The target is the ribonuclease VapC from Nocardia, a member of a family of RNA-cleaving bacterial toxins. The site is a mostly helical surface, where alanines, prolines and other nonpolar residues lie beside a few charged side chains. The binder is a helical miniprotein of 76 residues.

Target sequence: MLILDTNVIAAAMVPEKNPVVAAWLATLPGFYTTSITVMEVAKGVYPMAAGRKRDTLMAASDAVFAPLVQADRILNFDYSAAFCYAYLMAKRPKPSAGEVTDAQIAAIALAHDAVLVTQNVKDFVGRGVRVFDPSTGTEH

Starting binder: MSELRRFFEAAAANGNLLFALAIIVYYVYENDPDDDDDDFDPREAAEELLDAVDNDDGPLRDSLRSHLEAILAILQ

A model of the two together, with the target as the first chain:
């Protein structure tokens, strides 16, 4: 089970901006993501001014997420993930907003015994979640 | 644009029909009409992908078909 973080999902939406990750995505038979990633993408797109760029990102996000929803491949921050999050963050008093969202994604991955796919390996290594960097092709 | 064609062909060949759809959608909304040396034809790609989707028994089939039919309507 491969869970793509937000930056990797962005490469599916805008493949020309991330050609290394897009090339790797093209080798996969399929993937998962999280409701946290859905939130992060929607939070970035909804406030944009009306125009071609917003329309492109709205259409791209719908094309990625709607099939995943139908296939039950958007994983929720549920009861098990909540305990995984509490465990991961037990010694992190006052995390930044970015640290909170990263830890929520890692907690979902840990709860599913999944591999988290990210280009930001440093944010996740040593936390008990398996991490894969598509830009280097290595698991940590 | 030849990168999009390569990505589409690889995704379709690997059975990643979702990413193949995402590539078509991106092209249709971002297409620069001045890019004449691009050999990516979005209508042809959408028709090819629709054939692959129609042979797919997976949970993605109906959502992918619905998106592809909407894309083909836009491209008329």
């Amino acid at each position: 089970m491969l869970i793509l973080d937000t930056n990797v999902i962005a490469a599916a939406m805008v493949p020309e901006k991330n050609p290394v990750v897009a090339a790797w995505l093209a080798t996969l038979p399929g993937f998962y993501t999280t409701s946290i990633t859905v939130m992060e993408v929607a939070k970035g797109v909804y406030p944009m001014a009306a125009g071609r760029k917003r329309d492109t990102l709205m259409a791209a996000s719908d094309a990625v997420f709607a099939p995943l929803v139908q296939a039950d491949r958007i994983l929720n921050f549920d009861y098990s993930a909540a305990f995984c999050y509490a465990y991961l963050m037990a010694k992190r008093p006052k995390p930044s907003a970015g640290e909170v969202t990263d830890a929520q994604i890692a907690a979902i991955a840990l709860a599913h015994d999944a591999v988290l796919v990210t280009q930001n390996v440093k944010d996740f290594v040593g936390r008990g979640v398996r991490v894969f960097d598509p830009s280097t092709g290595t698991e940590h | 644009m030849s990168e999009l064609r390569r990505f589409f062909e690889a995704a379709a060949a690997n059975g990643n029909l979702l990413f193949a759809l995402a590539i078509i959608v991106y092209y249709v909304y971002e297409n620069d009409p001045d890019d004449d040396d691009d050999d990516f034809d979005p209508r042809e790609a959408a028709e090819e992908l629709l054939d692959a989707v129609d042979n797919d028994d997976g949970p993605l089939r109906d959502s992918l078909r619905s998106h592809l039919e909407a894309i083909l309507a836009i491209l008329q």

Every structure and every effect on binding described here is computed, not measured. Each design mutates the baseline, meaning the best binder so far, and is compared with it.

Does E30S, in the binder's second helix, make a better or a worse binder?

Prediction: A better one. Glu30 forms a backbone hydrogen bond with the target's Arg52, whereas Ser30 only grazes Arg52 and Thr56. Losing a bond does not explain a gain, but a small side chain may be easier to accommodate here. E30S joins the baseline.

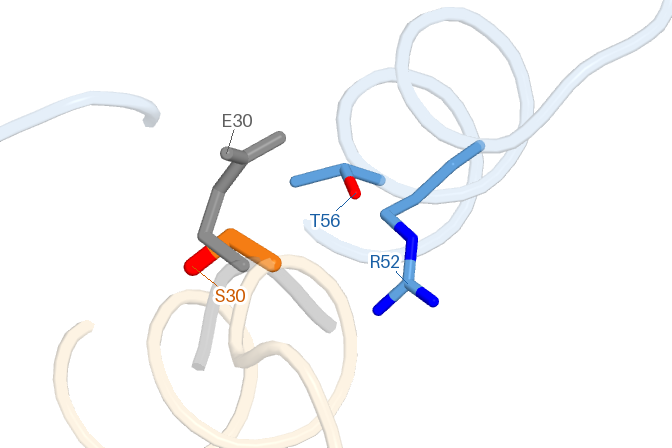
E30S beside the target's Arg52 and Thr56, with the old side chain gray, the new one orange and target residues blue. In every panel, a dashed line is a polar contact in that particular model; the text goes by what most predictions agree on, which may be fewer bonds.

Can a design with F7I, N14S and N16D out-bind the baseline?

Prediction: No, it falls far short and has no reliable placement on the target. In the baseline, Phe7 covers the target's Pro15, Pro19, Ala22 and Ala23. The binder's Asn14 hydrogen-bonds to the target backbone at Ala26, and Asn16 does so at Leu25 and Leu28. All these positions change together, so none can take the blame alone.

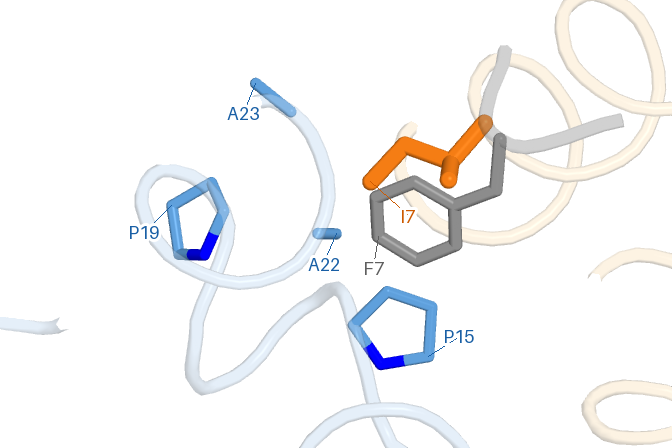
F7I with the target's Pro15, Pro19, Ala22 and Ala23.

Would L4A, A22G and S63H strengthen the binder's grip?

Prediction: No, they weaken it greatly, leaving the binding mode uncertain. The binder's Leu4 normally rests against the target's Pro15 and Glu16, and Ser63 meets Pro67 and Gln70. Trimming the leucine, enlarging the serine or placing a flexible glycine in the second helix could each be costly.

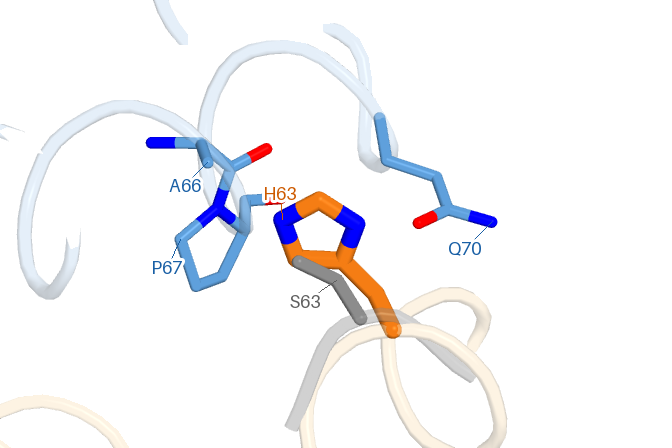
S63H, laid onto the earlier design's pose, near the target's Ala66, Pro67 and Gln70.

Do A11L, F19I and S30K turn this into a better or a worse binder?

Prediction: A much worse one, with no dependable docking. In the baseline, the binder's Ala11 touches the target's Ala26, while Phe19 nestles among Ala12, Pro15, Ala22, Leu25 and Ala26. The mutations add bulk at positions 11 and 30 and remove the ring at 19, and their effects cannot be separated.

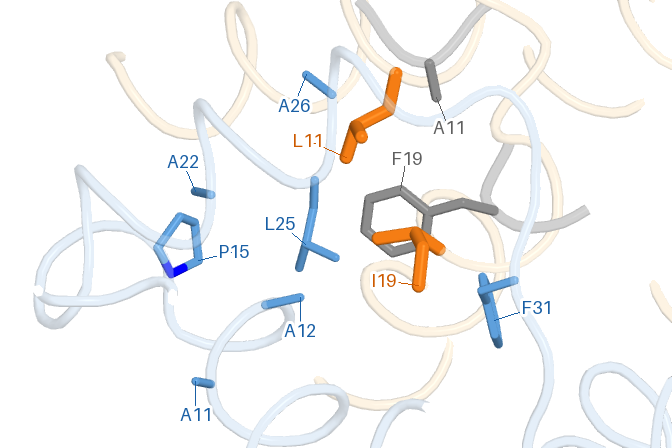
F19I and A11L among the target's Ala12, Pro15, Ala22, Leu25 and Ala26.

Can the S30N variant outdo the baseline?

Prediction: No, it falls short. Asn30 regains the backbone hydrogen bond to the target's Arg52 that Glu30 had. Both residues trail serine, which suggests that small size matters more here than that bond.

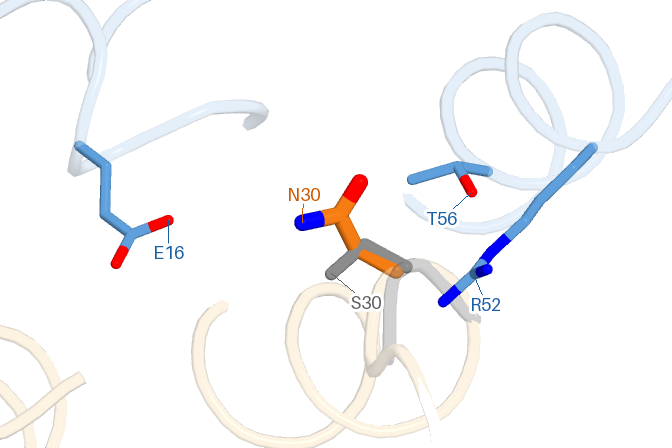
S30N near the target's Glu16, Arg52 and Thr56.

Would F19Y, P59V and S63G tighten the hold on the target?

Prediction: No, they loosen it considerably. Tyr19 adds a hydrogen bond to the backbone of the target's Ala12 but loses Pro15. Val59 still meets the target's Ala71, and Gly63 keeps the backbone bond to Gln70 while giving up Pro67. A hydroxyl may sit poorly in a nonpolar pocket, though either of the other mutations could be responsible.

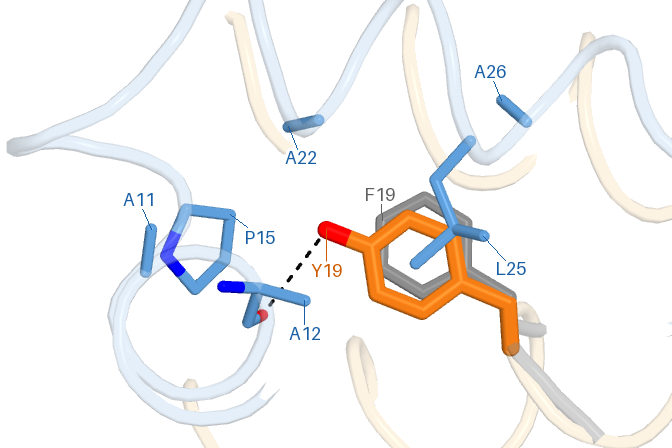
F19Y with the target's Ala12, Pro15, Ala22, Leu25 and Ala26.

Is the binder better or worse with F7R?

Prediction: Far worse, and it no longer settles into a clear position. The target prolines and alanines under Phe7 offer no charged partner for arginine, so this patch probably needs a nonpolar side chain.

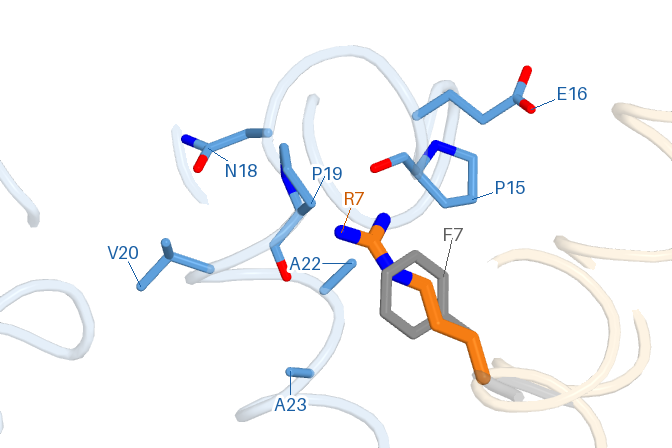
F7R, laid onto the earlier design's pose, by the target's Pro15, Pro19, Ala22 and Ala23.

Can E3I, S30E and H67T together beat the baseline?

Prediction: No, they fall well behind. Ile3 only brushes the target's Glu16 and Pro19, and the restored Glu30 hydrogen-bonds to Thr56. Thr67 loses the bond that His67 makes to the target's Asp62, and the binder's Leu21 comes away from Ala63. These losses may add to the cost of giving up Ser30.

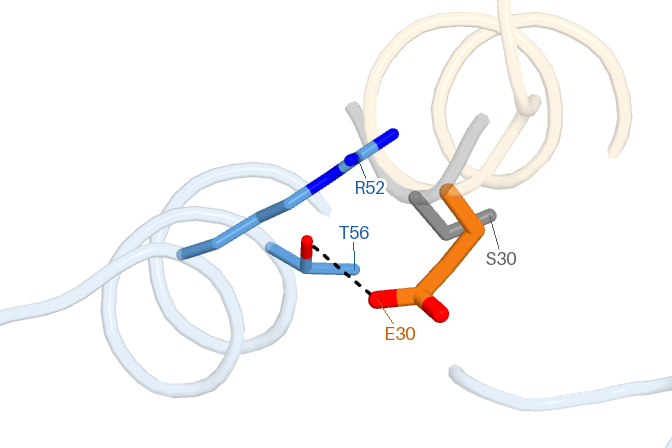
S30E beside the target's Arg52 and Thr56.

Would P59I strengthen the grip?

Prediction: No, it weakens it. Proline and isoleucine both lie against the target's Ala71, so the contacts offer no explanation. Proline's rigidity may help shape the binder loop leading into the fourth helix.

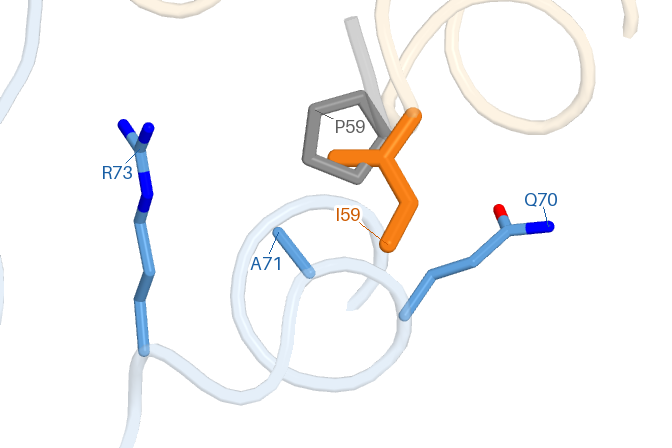
P59I near the target's Gln70, Ala71 and Arg73.

Does F19V give a better or a worse binder?

Prediction: A far worse one, without a trustworthy placement. Valine is nonpolar too, but probably too short to fill the space between the target's Ala12, Pro15, Ala22, Leu25 and Ala26. With no other mutation present, this points to Phe19 as an anchor.

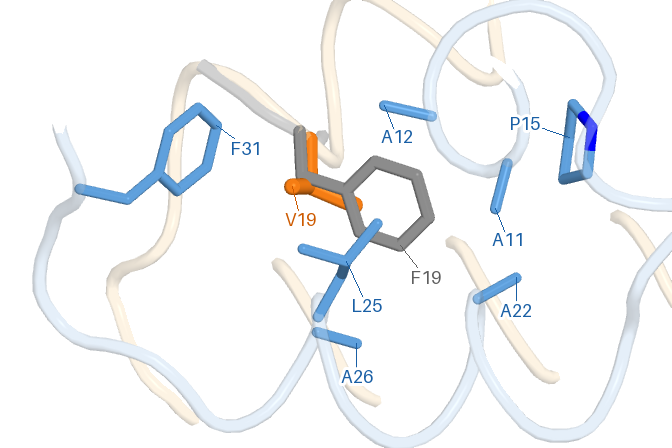
F19V among the target's Ala12, Pro15, Ala22, Leu25 and Ala26.

Can the E3W variant out-bind the baseline?

Prediction: No, it falls far short. Glu3 hardly reaches the target's Pro19, while Trp3 lies across Pro15, Glu16 and Pro19. The added contact does not account for the decline, though a bulky ring might disturb how the first helix sits.

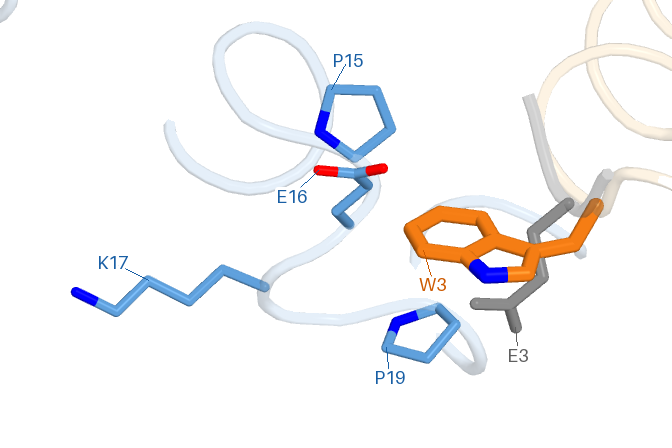
E3W with the target's Pro15, Glu16, Lys17 and Pro19.

Would A22V, D36V and L60M firm up the binder's hold?

Prediction: Yes, they strengthen it. The binder's Ala22 only skims the target, but Val22 sits against Ala63 and Val64. Met60 keeps leucine's contacts with the target's Pro67 and Ala71 and extends to Leu68 and Arg73. Position 36, in a loop, has no lasting target contact before or after. Fuller nonpolar packing is a plausible cause, although no mutation is tested alone. All three join the baseline.

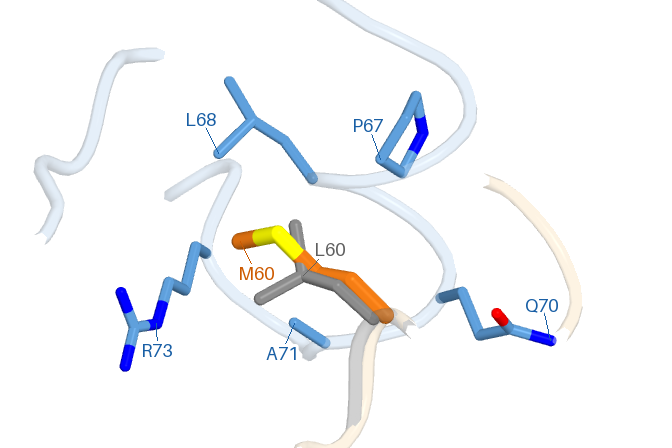
L60M with the target's Pro67, Leu68, Gln70, Ala71 and Arg73.

Do F19Y, V22A and Y29F make the binder better or worse?

Prediction: Much worse. Tyr19 again gains a bond to the target's Ala12 backbone and loses Pro15. Alanine at binder position 22 surrenders the close fit with Ala63 and Val64, and Phe29 keeps the target's Thr56 and Ala59 but loses Asp55. Both designs containing Tyr19 fare badly, which casts suspicion on it without isolating it.

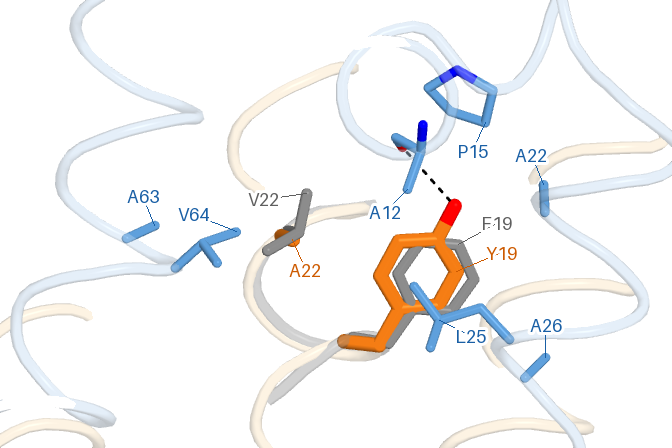
F19Y and V22A with the target's Ala12, Pro15, Leu25, Ala63 and Val64.

Can a design carrying A11G, L18A and F19A surpass the baseline?

Prediction: No, it drops far below, and its position on the target is unresolved. The binder's Leu18 normally fits against the target's Phe31, Val64, Pro67 and Leu68. Shrinking it along with Phe19 and Ala11 likely hollows out the nonpolar center of the interface.

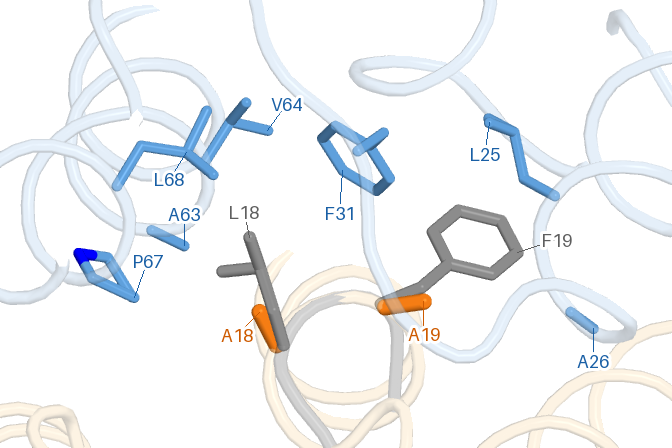
L18A and F19A facing the target's Leu25, Ala26, Phe31, Val64, Pro67 and Leu68.

Would A11V improve the grip?

Prediction: No, it weakens it. Val11 touches the target's Ala26 just as alanine does and finds no new partner. Its branched side chain may crowd a tight spot, and it is also less suited to a helix.

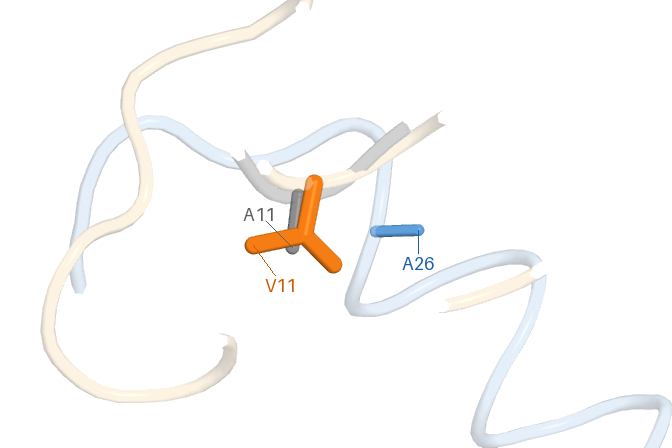
A11V opposite the target's Ala26.

Does N16D yield a better or a worse binder?

Prediction: A worse one. From its loop, Asn16 hydrogen-bonds to the target backbone at Leu25 and Leu28 and leans on Pro29. Asp16 makes only faint contact, and the binder's Met60 loses Arg73. Aspartate has a similar shape but lacks the amide that can donate bonds to backbone carbonyls, which probably explains the difference.

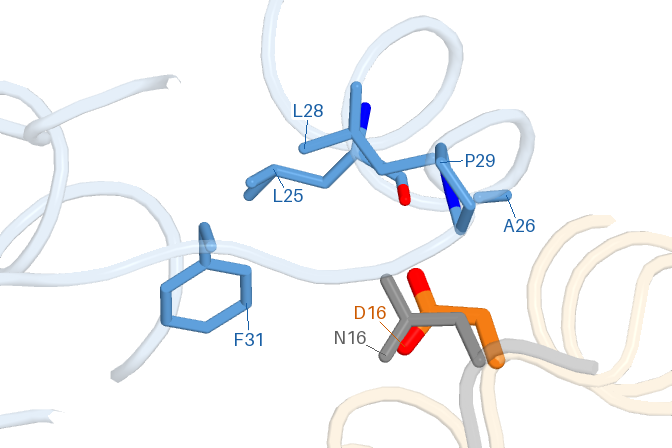
N16D near the target's Leu25, Ala26, Leu28 and Pro29.

Can N14F, Y29N and H67N together out-bind the baseline?

Prediction: No, they fall far short. Phe14 stays against the target's Ala26 and Thr27 but loses the backbone bond. Asn29 holds Thr56 yet lets go of Asp55 and Ala59, and Asn67 forfeits the bond to Asp62. The binder's Asn16, Met60 and Ser63 also lose contacts, so the damage appears widely spread.

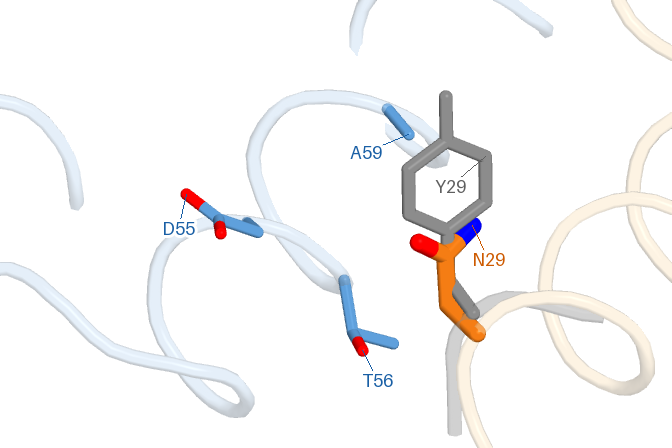
Y29N with the target's Asp55, Thr56 and Ala59.

Would F7L strengthen the hold on the target?

Prediction: No, binding stays roughly where it was. Leu7 keeps the target's Ala22 and Ala23 but no longer reaches Pro15 or Pro19. Set beside the arginine result, this suggests that nonpolar character matters more here than an aromatic ring. The baseline keeps Phe7.

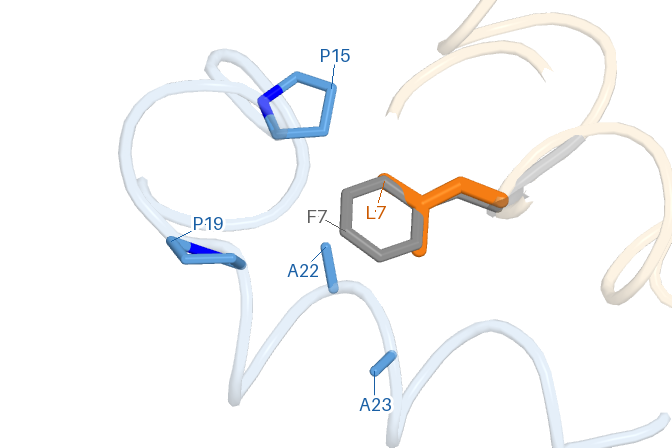
F7L with the target's Pro15, Pro19, Ala22 and Ala23.

The best design overall carries A22V, E30S, D36V and L60M. It is predicted to bind far better than the starting binder, and its interface is modelled with confidence.

Final binder: MSELRRFFEAAAANGNLLFALVIIVYYVYSNDPDDVDDDFDPREAAEELLDAVDNDDGPMRDSLRSHLEAILAILQ

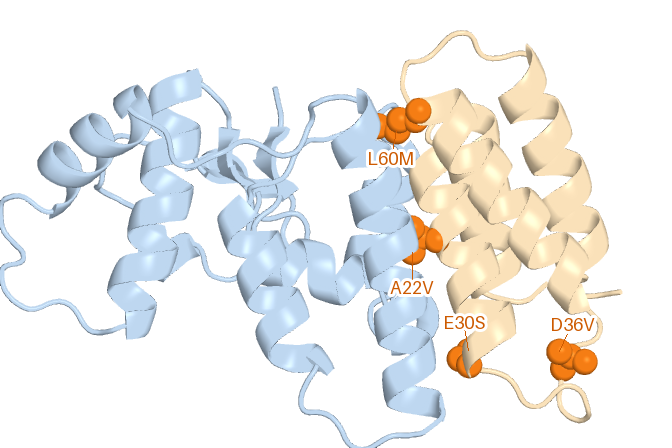
The final complex, with the target pale blue, the binder pale orange and side chains that differ from the start as orange spheres.

For this target, the predictions favor a closely fitted nonpolar center. The binder's Phe19 fills the pocket around the target's Ala12, Leu25 and Ala26, with Leu18 beside it against Phe31, Val64 and Leu68. Position 7 accepts phenylalanine or leucine over the target's Ala22 and Ala23. Val22 and Met60 extend the nonpolar surface, though their support comes from a joint change.

Around that center, the predictions favor an amide at binder position 16 to bond with the target backbone, small side chains at Ala11 and Ser30, and proline at 59. Asn14, Tyr29 and His67 make hydrogen bonds that appear worth keeping, but they change only in combinations. Tyr26, bonded to the target's Glu16, is untested.

The predictions argue against arginine at binder position 7, aspartate at 16, a short side chain at 19, and extra bulk at 3, 11 or 30. An added contact or hydrogen bond is not enough by itself, since several designs gain one and are still expected to bind less well.